# Designing a minibinder against Streptomyces DsbA

The target was the disulfide bond formation protein DsbA from Streptomyces, in a sequence that may represent one domain of the protein. Its binding site was a mostly helical surface with adjoining loops, where hydrophobic side chains lay among charged, mainly acidic ones.

Target sequence: MSDTSPASTAPVLDVWCELQCPDCRTALDDLRALRARYGDRLELRLRHFPLDKHRHAFAAAQAAEEAAEQGRLWPYVEAVLARVAELDRRGEPLLVEVARELGLDAEEFDTALIDGRHILMVDADQAEGKAIGVTGTPTYVVGGEHLDGGTSQEGLRERVEEIVDRLLAQQGRGGQDTA

Starting minibinder, 70 residues: SHRERAEELMEQVAEFFENNPEKLEIVKADDEDDLEDLAREFMREYGVTDVSEKIAIKFFKANVQKVARQ

This is the structural model for those sequences.
Amino acid sequence: MSDTSPASTAPVLDVWCELQCPDCRTALDDLRALRARYGDRLELRLRHFPLDKHRHAFAAAQAAEEAAEQGRLWPYVEAVLARVAELDRRGEPLLVEVARELGLDAEEFDTALIDGRHILMVDADQAEGKAIGVTGTPTYVVGGEHLDGGTSQEGLRERVEEIVDRLLAQQGRGGQDTA
Amino acid sequence: SHRERAEELMEQVAEFFENNPEKLEIVKADDEDDLEDLAREFMREYGVTDVSEKIAIKFFKANVQKVARQ
């Protein structure tokens, strides 16, 4: 019997989002609740979907990738979203200021926003989102289901919980009966 | 990876201007249409087909400012 390390069996919630979006800021409460409920049994994964109408969203996605490289993705994302109105007014200077406030390398952040090192990654996410039918933010994708939160977020966390609970129950049965 | 590809493209932009130093005058003139034409020339020279033209031009424009600072 070969012994292979199991691939992660935790369901993945893809959160299609952009950091100039007020609805994504509102979604943070639900994301925190999901994190508290499931812990490491649910992986939250940020997927970039900068909306064309938000002129700083693409740069903010690049900044989030730089924060990820420095090990602080989610603290950075939450800090920027908490100040979304200020991002709208100030643009890129805010992105660097937030990095500095979090103790990140602000000079590297400034360089990253200028030299385009993250452009290809952000573009690839955006292209994939469009290809799978994402049209707005936030959009949750979990268990193959797309949940559009751009119009209304009412009931979305509960629906995510229903899907995640089903997936976890299937893994429990699969673990006994082989999935 | 996308990061590794981006770094490769950055090096190629730098090489493009090292091999064509006269074209820095186009960057200095800062004409959008001329910069886009230069970006297309770069794409042809280096066979850049793995990204859309729109994104490649966006990337090229970002990197010519870096080259101009050095």

All structures and outcomes described here are computational predictions, and none was measured in an experiment. A script chose the mutations. Each candidate was built from and compared with the working design, meaning the best design up to that point. Mutations always refer to the binder, and target residues are marked as such.

## Helix 1 and the start of helix 4

Candidate 1 combined R3E in helix 1 with K58R in helix 4. Binder R3 had formed a salt bridge with target E69 while lying against the like-charged target R117, and K58 had rested on target F58 and I119. The candidate ranked lower and was dropped. No reliable bound pose emerged. Placing an acid beside target E69 may have contributed, but the two mutations were not separated.

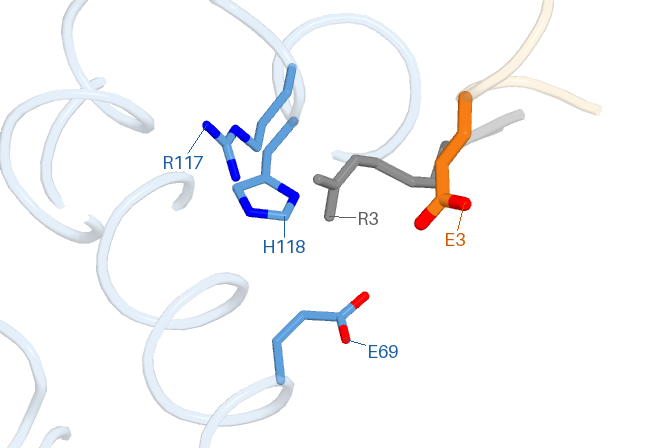
Binder mutation R3E near target E69, R117 and H118, with the old side chain in gray, the new one in orange and target residues in blue. Dashes in these pictures mark polar contacts in a single prediction; the text follows the consensus of the predictions, so the two can differ.

Candidate 2 carried V51W, at a loop residue that only grazed target L120. Predicted affinity was lower, so valine stayed. The complex could not be modelled with confidence, leaving it a guess that tryptophan was too bulky for this edge of the interface.

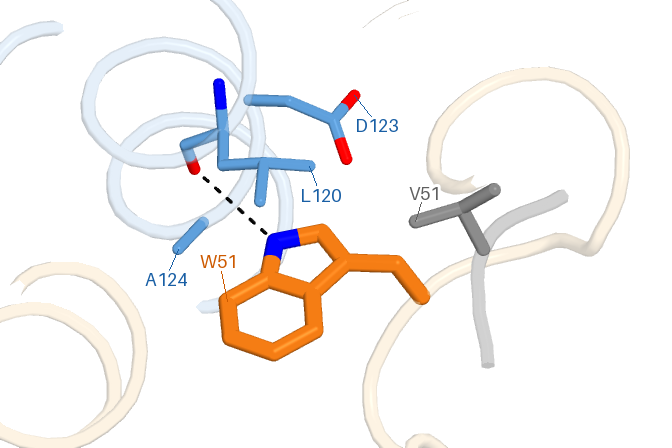
Binder mutation V51W near target L120, D123 and A124.

Candidate 3 introduced H2Y in helix 1, where histidine lay against target L120, M121 and A124. The mutation was predicted to be tolerated, without gain, and was not adopted. Tyrosine covered the same residues, suggesting that either ring suited this hydrophobic patch.

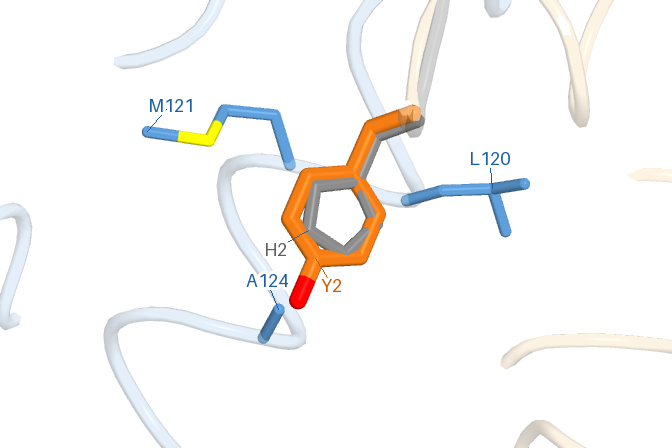
Binder mutation H2Y with target L120, M121 and A124.

In candidate 4, I55R replaced a helix 4 isoleucine that sat against target D123. This was a far poorer predicted binder and was discarded. Arginine might in principle pair with the aspartate, but no dependable pose was found. The position may need a compact, nonpolar side chain.

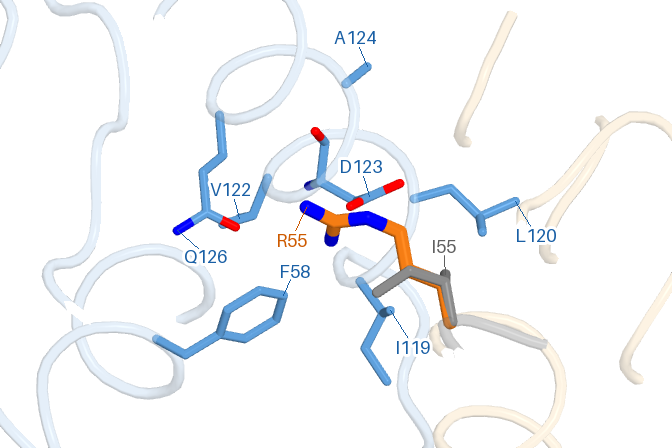
Binder mutation I55R, overlaid on the earlier design's pose, with target F58, I119, L120 and D123 among the residues drawn.

Candidate 5 made K58N, changing the lysine that contacted target F58 and I119. It was predicted to weaken binding greatly, and lysine was retained. The binder's placement was uncertain. A plausible reason is that lysine's long hydrocarbon stem can cover a hydrophobic surface that short, polar asparagine cannot.

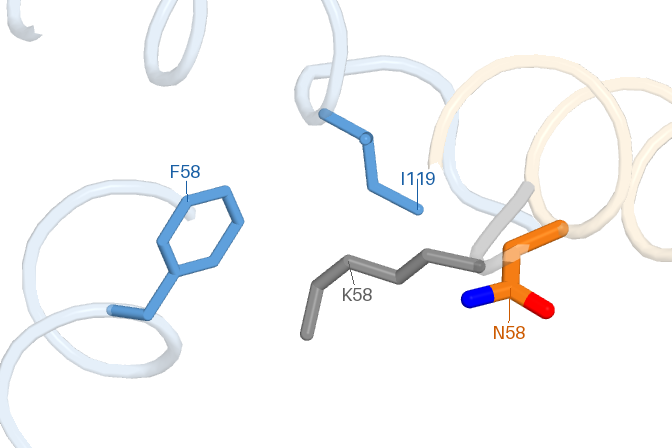
Binder mutation K58N beside target F58 and I119.

Candidate 6 put H2V at the histidine facing target L120, M121 and A124. Its rank was about the same, and the working design stood. Valine reached target L120 and M121 but not A124. Binder F59 gained contact with target L120, while binder R3 and A6 lost theirs with target R117. Position 2 apparently did not require a ring.

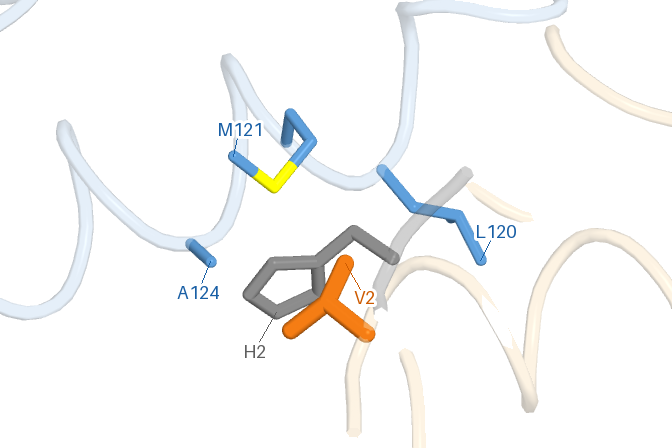
Binder mutation H2V with target L120, M121 and A124.

## The surface around target I114 and R117

Candidate 7 carried A62S in helix 4, where alanine had only brushed target I114, D115, G116 and I119. Predicted affinity was much higher, and this became the working design. Serine formed a hydrogen bond to the backbone of target I114. A small polar group probably suited this close approach to the target's main chain, although that bond need not explain the whole gain.

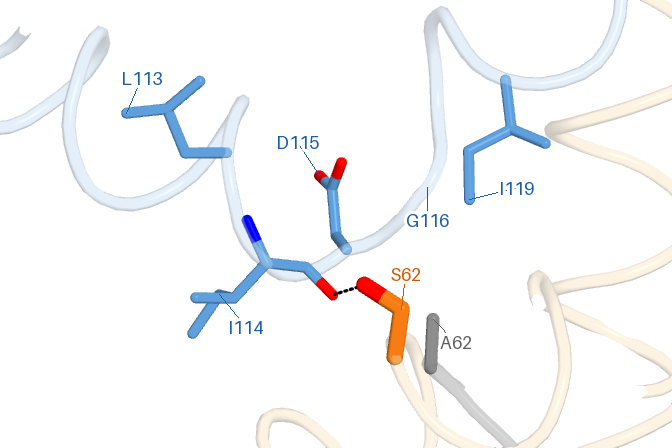
Binder mutation A62S with target L113, I114, D115, G116 and I119.

Candidate 8 paired N63Q and K66R in helix 4. Binder N63 had hydrogen-bonded to the backbone of target D115, and K66 had made marginal contact with target I114 and D115. The pair ranked lower and was not kept. Glutamine preserved the hydrogen bond, arginine settled against target I114 and D115, and binder A6 gained contact with target L120. These contacts did not explain the decline.

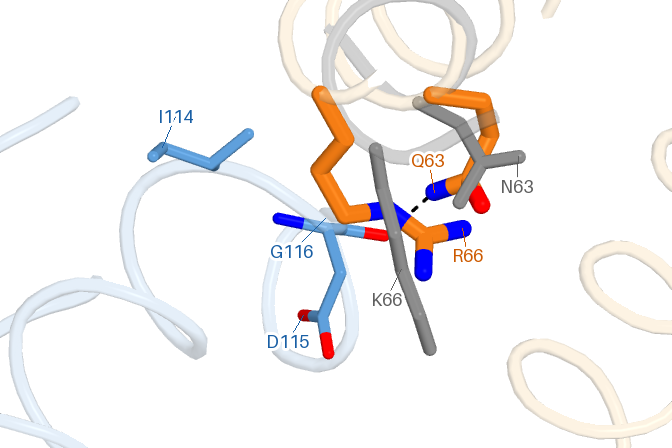
Binder mutations N63Q and K66R near target I114, D115 and G116.

Candidate 9 joined H2Y, at the patch formed by target L120, M121 and A124, with R3T, at the arginine touching target E69 and R117. Together they were predicted to be damaging, and neither was adopted. Tyrosine kept the histidine's contacts, whereas threonine had no lasting contact with the target. Since H2Y alone had been neutral in the starting design, R3T was the likelier cause.

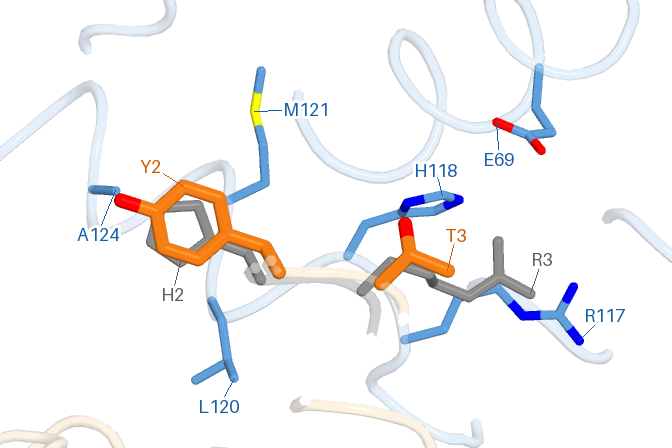
Binder mutations H2Y and R3T with target E69, R117, H118, L120, M121 and A124.

Candidate 10 changed only that arginine, the salt bridge partner of target E69, through R3Q. Predicted affinity fell, so arginine remained. Glutamine scarcely reached target E69, R117 and H118. In this working design, the arginine's salt bridge or its packing seemed to help hold the complex together.

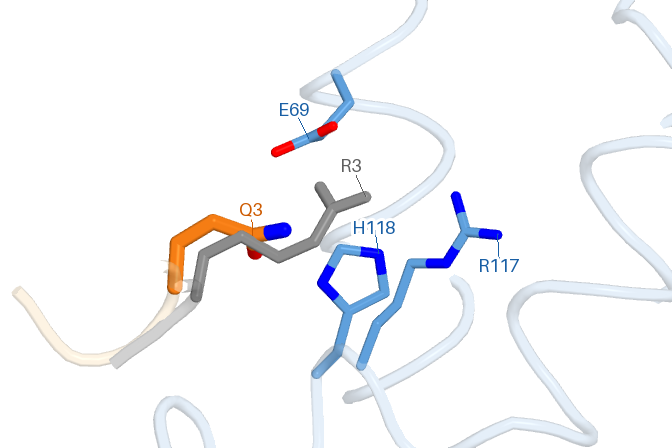
Binder mutation R3Q near target E69, R117 and H118.

Candidate 11 combined N63M and Q65R in helix 4. Binder N63 had bonded to the backbone of target D115, while Q65 had only skimmed target I114. The pair was predicted to strengthen binding greatly, and both mutations joined A62S in the working design.

The new R65 formed a salt bridge with target E92 and lay against target I114, whereas M63 made no persistent target contact. Elsewhere, binder K54 gained a salt bridge with target D52, binder I55 met target F58, and binder A6 met target L120. Binder M10 lost contact with target D115 and R117, as did binder K58 with target I119. The gain may have reflected this broader resettling of the interface, and it could not be assigned to either mutation alone.

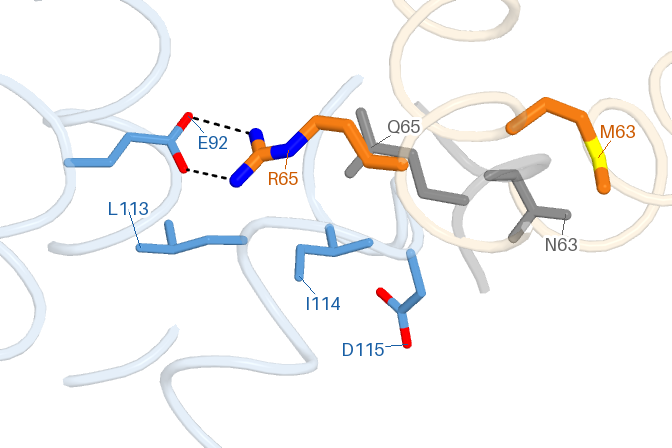
Binder mutations N63M and Q65R with target E92, L113, I114 and D115.

## The positions facing target E92 and E69

Candidate 12 applied R65V to the arginine that engaged target E92 and I114. Predicted affinity was essentially unchanged, and R65 was kept. Valine still touched target I114 but had no salt bridge. Binder S62 lost its backbone hydrogen bond, and target D115 was contacted by binder M10 in place of K66. Neither the salt bridge nor the hydrogen bond appeared indispensable here.

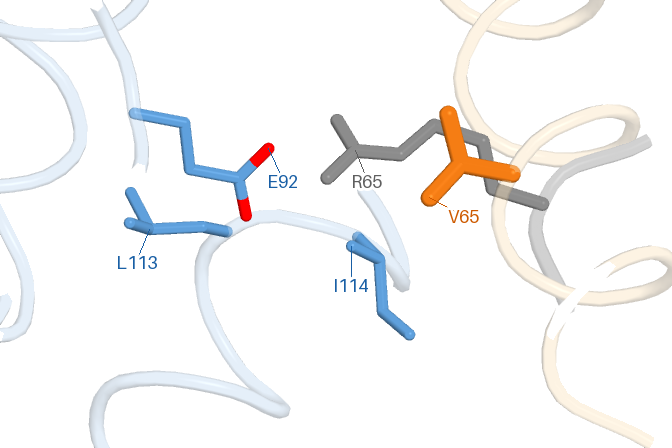
Binder mutation R65V near target E92, L113 and I114.

Candidate 13 brought together R3Q and S62D. Binder R3 had contacted target E69 and R117, and S62 had bonded to the backbone of target I114. It ranked far lower and was set aside. No trustworthy pose was available to inspect. Aspartate may have fitted poorly near backbone carbonyls and the acidic target D115, but R3Q had carried a cost before and could have shared responsibility.

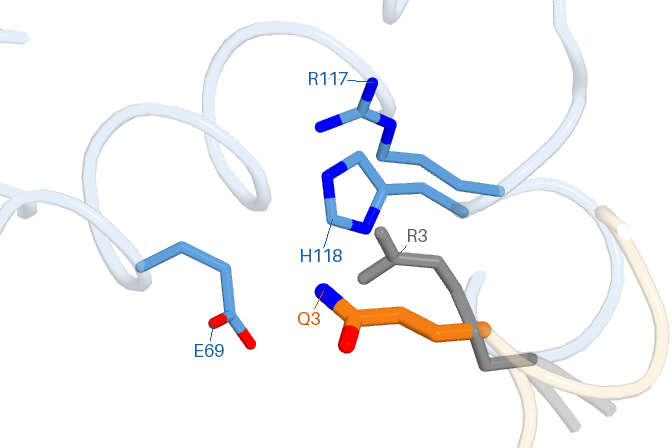
Binder mutation R3Q with target E69, R117 and H118.

Candidate 14 repeated R3E and K58R on the current working design, in which R3 still contacted target E69 and R117, and K58 rested on target F58. This time the pair was predicted to be tolerated, though it was not carried forward. Glutamate sat near the like-charged target E69, R58 stayed on target F58, and binder H2 lost target A124. The contrast with candidate 1 suggested that the changes adopted in helix 4 had made the design less reliant on R3.

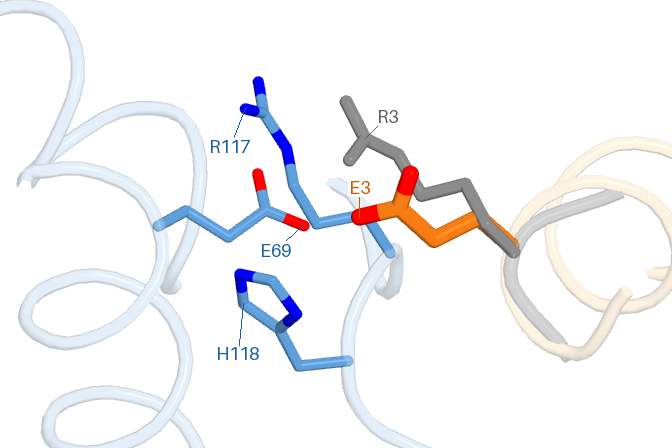
Binder mutation R3E beside target E69, R117 and H118.

Candidate 15 carried R3M and R69M. Binder R3 had paired with target E69 and touched target R117, while binder R69, in helix 4, had paired with target D110 and touched target I114. The candidate ranked about level with the working design, which was retained. The salt bridges disappeared, but M3 still lay on target R117 and M69 on target I114. Binder K58 regained target I119, and binder H2 lost target A124. Nonpolar packing may have been enough to replace the charge pairs.

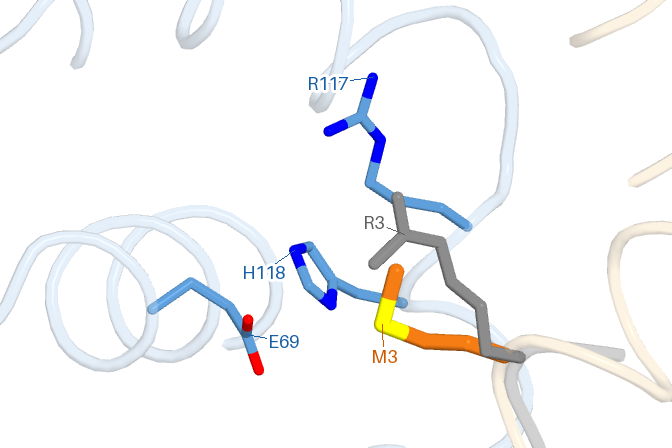
Binder mutation R3M near target E69, R117 and H118.

## Helix 4 along target F58, I114 and I119

Candidate 16 introduced K66G at a lysine that by then lay against target I114 and D115. The mutation was predicted to be severely damaging and was rejected. Glycine held no stable target contact, although binder M10 picked up target D115 and binder K58 picked up target I119. Lost packing and glycine's tendency to destabilize helices were both plausible causes.

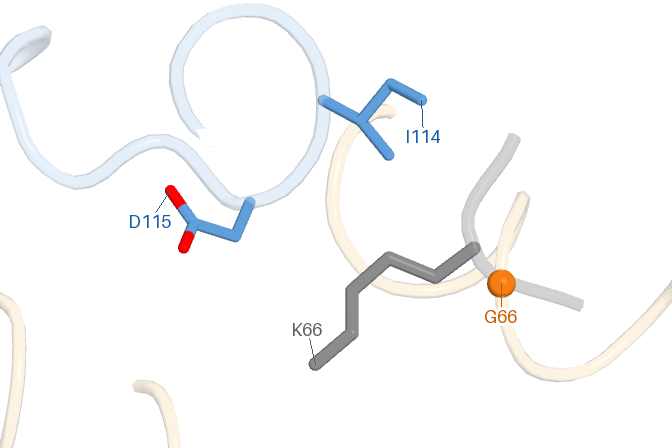
Binder mutation K66G beside target I114 and D115.

Candidate 17 combined K58R, at the lysine on target F58, with R65E, at the arginine contacting target E92 and I114. It was a comparable predicted binder and did not replace the working design. Binder R58 kept target F58, and E65 kept target I114 without the salt bridge. Binder S62 exchanged its hydrogen bond for packing on target I114, and binder M10 again replaced K66 at target D115. As with valine, contact with target I114 seemed to matter more than the charge at position 65.

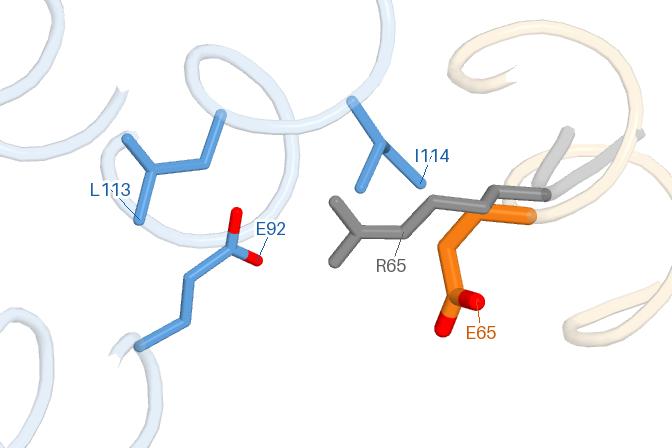
Binder mutation R65E with target E92, L113 and I114.

Candidate 18 paired F59A with R65Y. Binder F59 had covered target I119 and L120, and R65 had engaged target E92 and I114. Predicted affinity was much lower, and neither mutation was kept. The binder could not be placed confidently. Because position 65 had accepted dissimilar residues, loss of the phenylalanine ring was the likelier cause, but a poor fit of tyrosine could not be excluded.

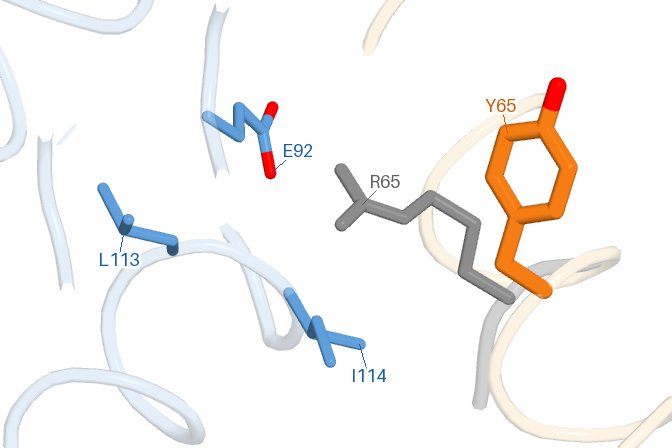
Binder mutation R65Y, overlaid on the earlier design's pose, near target E92, L113 and I114.

## The interface as a whole

The best design overall was candidate 11, which carried A62S, N63M and Q65R. It ranked far higher than the starting design, and its interface was modelled with confidence.

Final sequence: SHRERAEELMEQVAEFFENNPEKLEIVKADDEDDLEDLAREFMREYGVTDVSEKIAIKFFKSMVRKVARQ

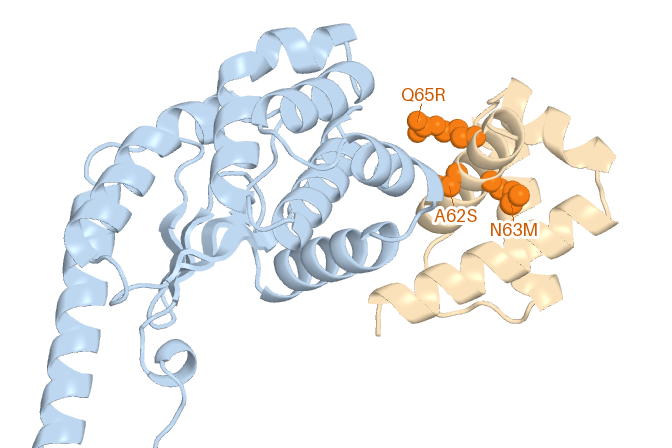
The final complex, with the target in pale blue, the binder in pale orange and the side chains that differ from the start as orange spheres.

The predictions favored a binder that laid helix 4 across target F58, I114, I119 and L120, with helix 1 adding cover around target L120. On the binder, this meant a compact hydrophobic residue at 55, a long side chain such as lysine or arginine at 58, probably a large hydrophobic one at 59, serine at 62 and lysine at 66. M63 and R65 were favored as a pair. With the three adopted mutations as the background, salt bridges from binder positions 3, 65 and 69 proved replaceable in the combinations tried, with 65 and 69 still packing on target I114. Position 2 had accepted either tyrosine or valine in the starting design.

The predictions argued against tryptophan at binder position 51, arginine at 55, asparagine at 58 and glycine at 66, and against glutamine at 3 before M63 and R65 were present. Threonine at 3, alanine at 59, aspartate at 62 and the N63Q and K66R pair were also disfavored, though only on the evidence of combined mutations.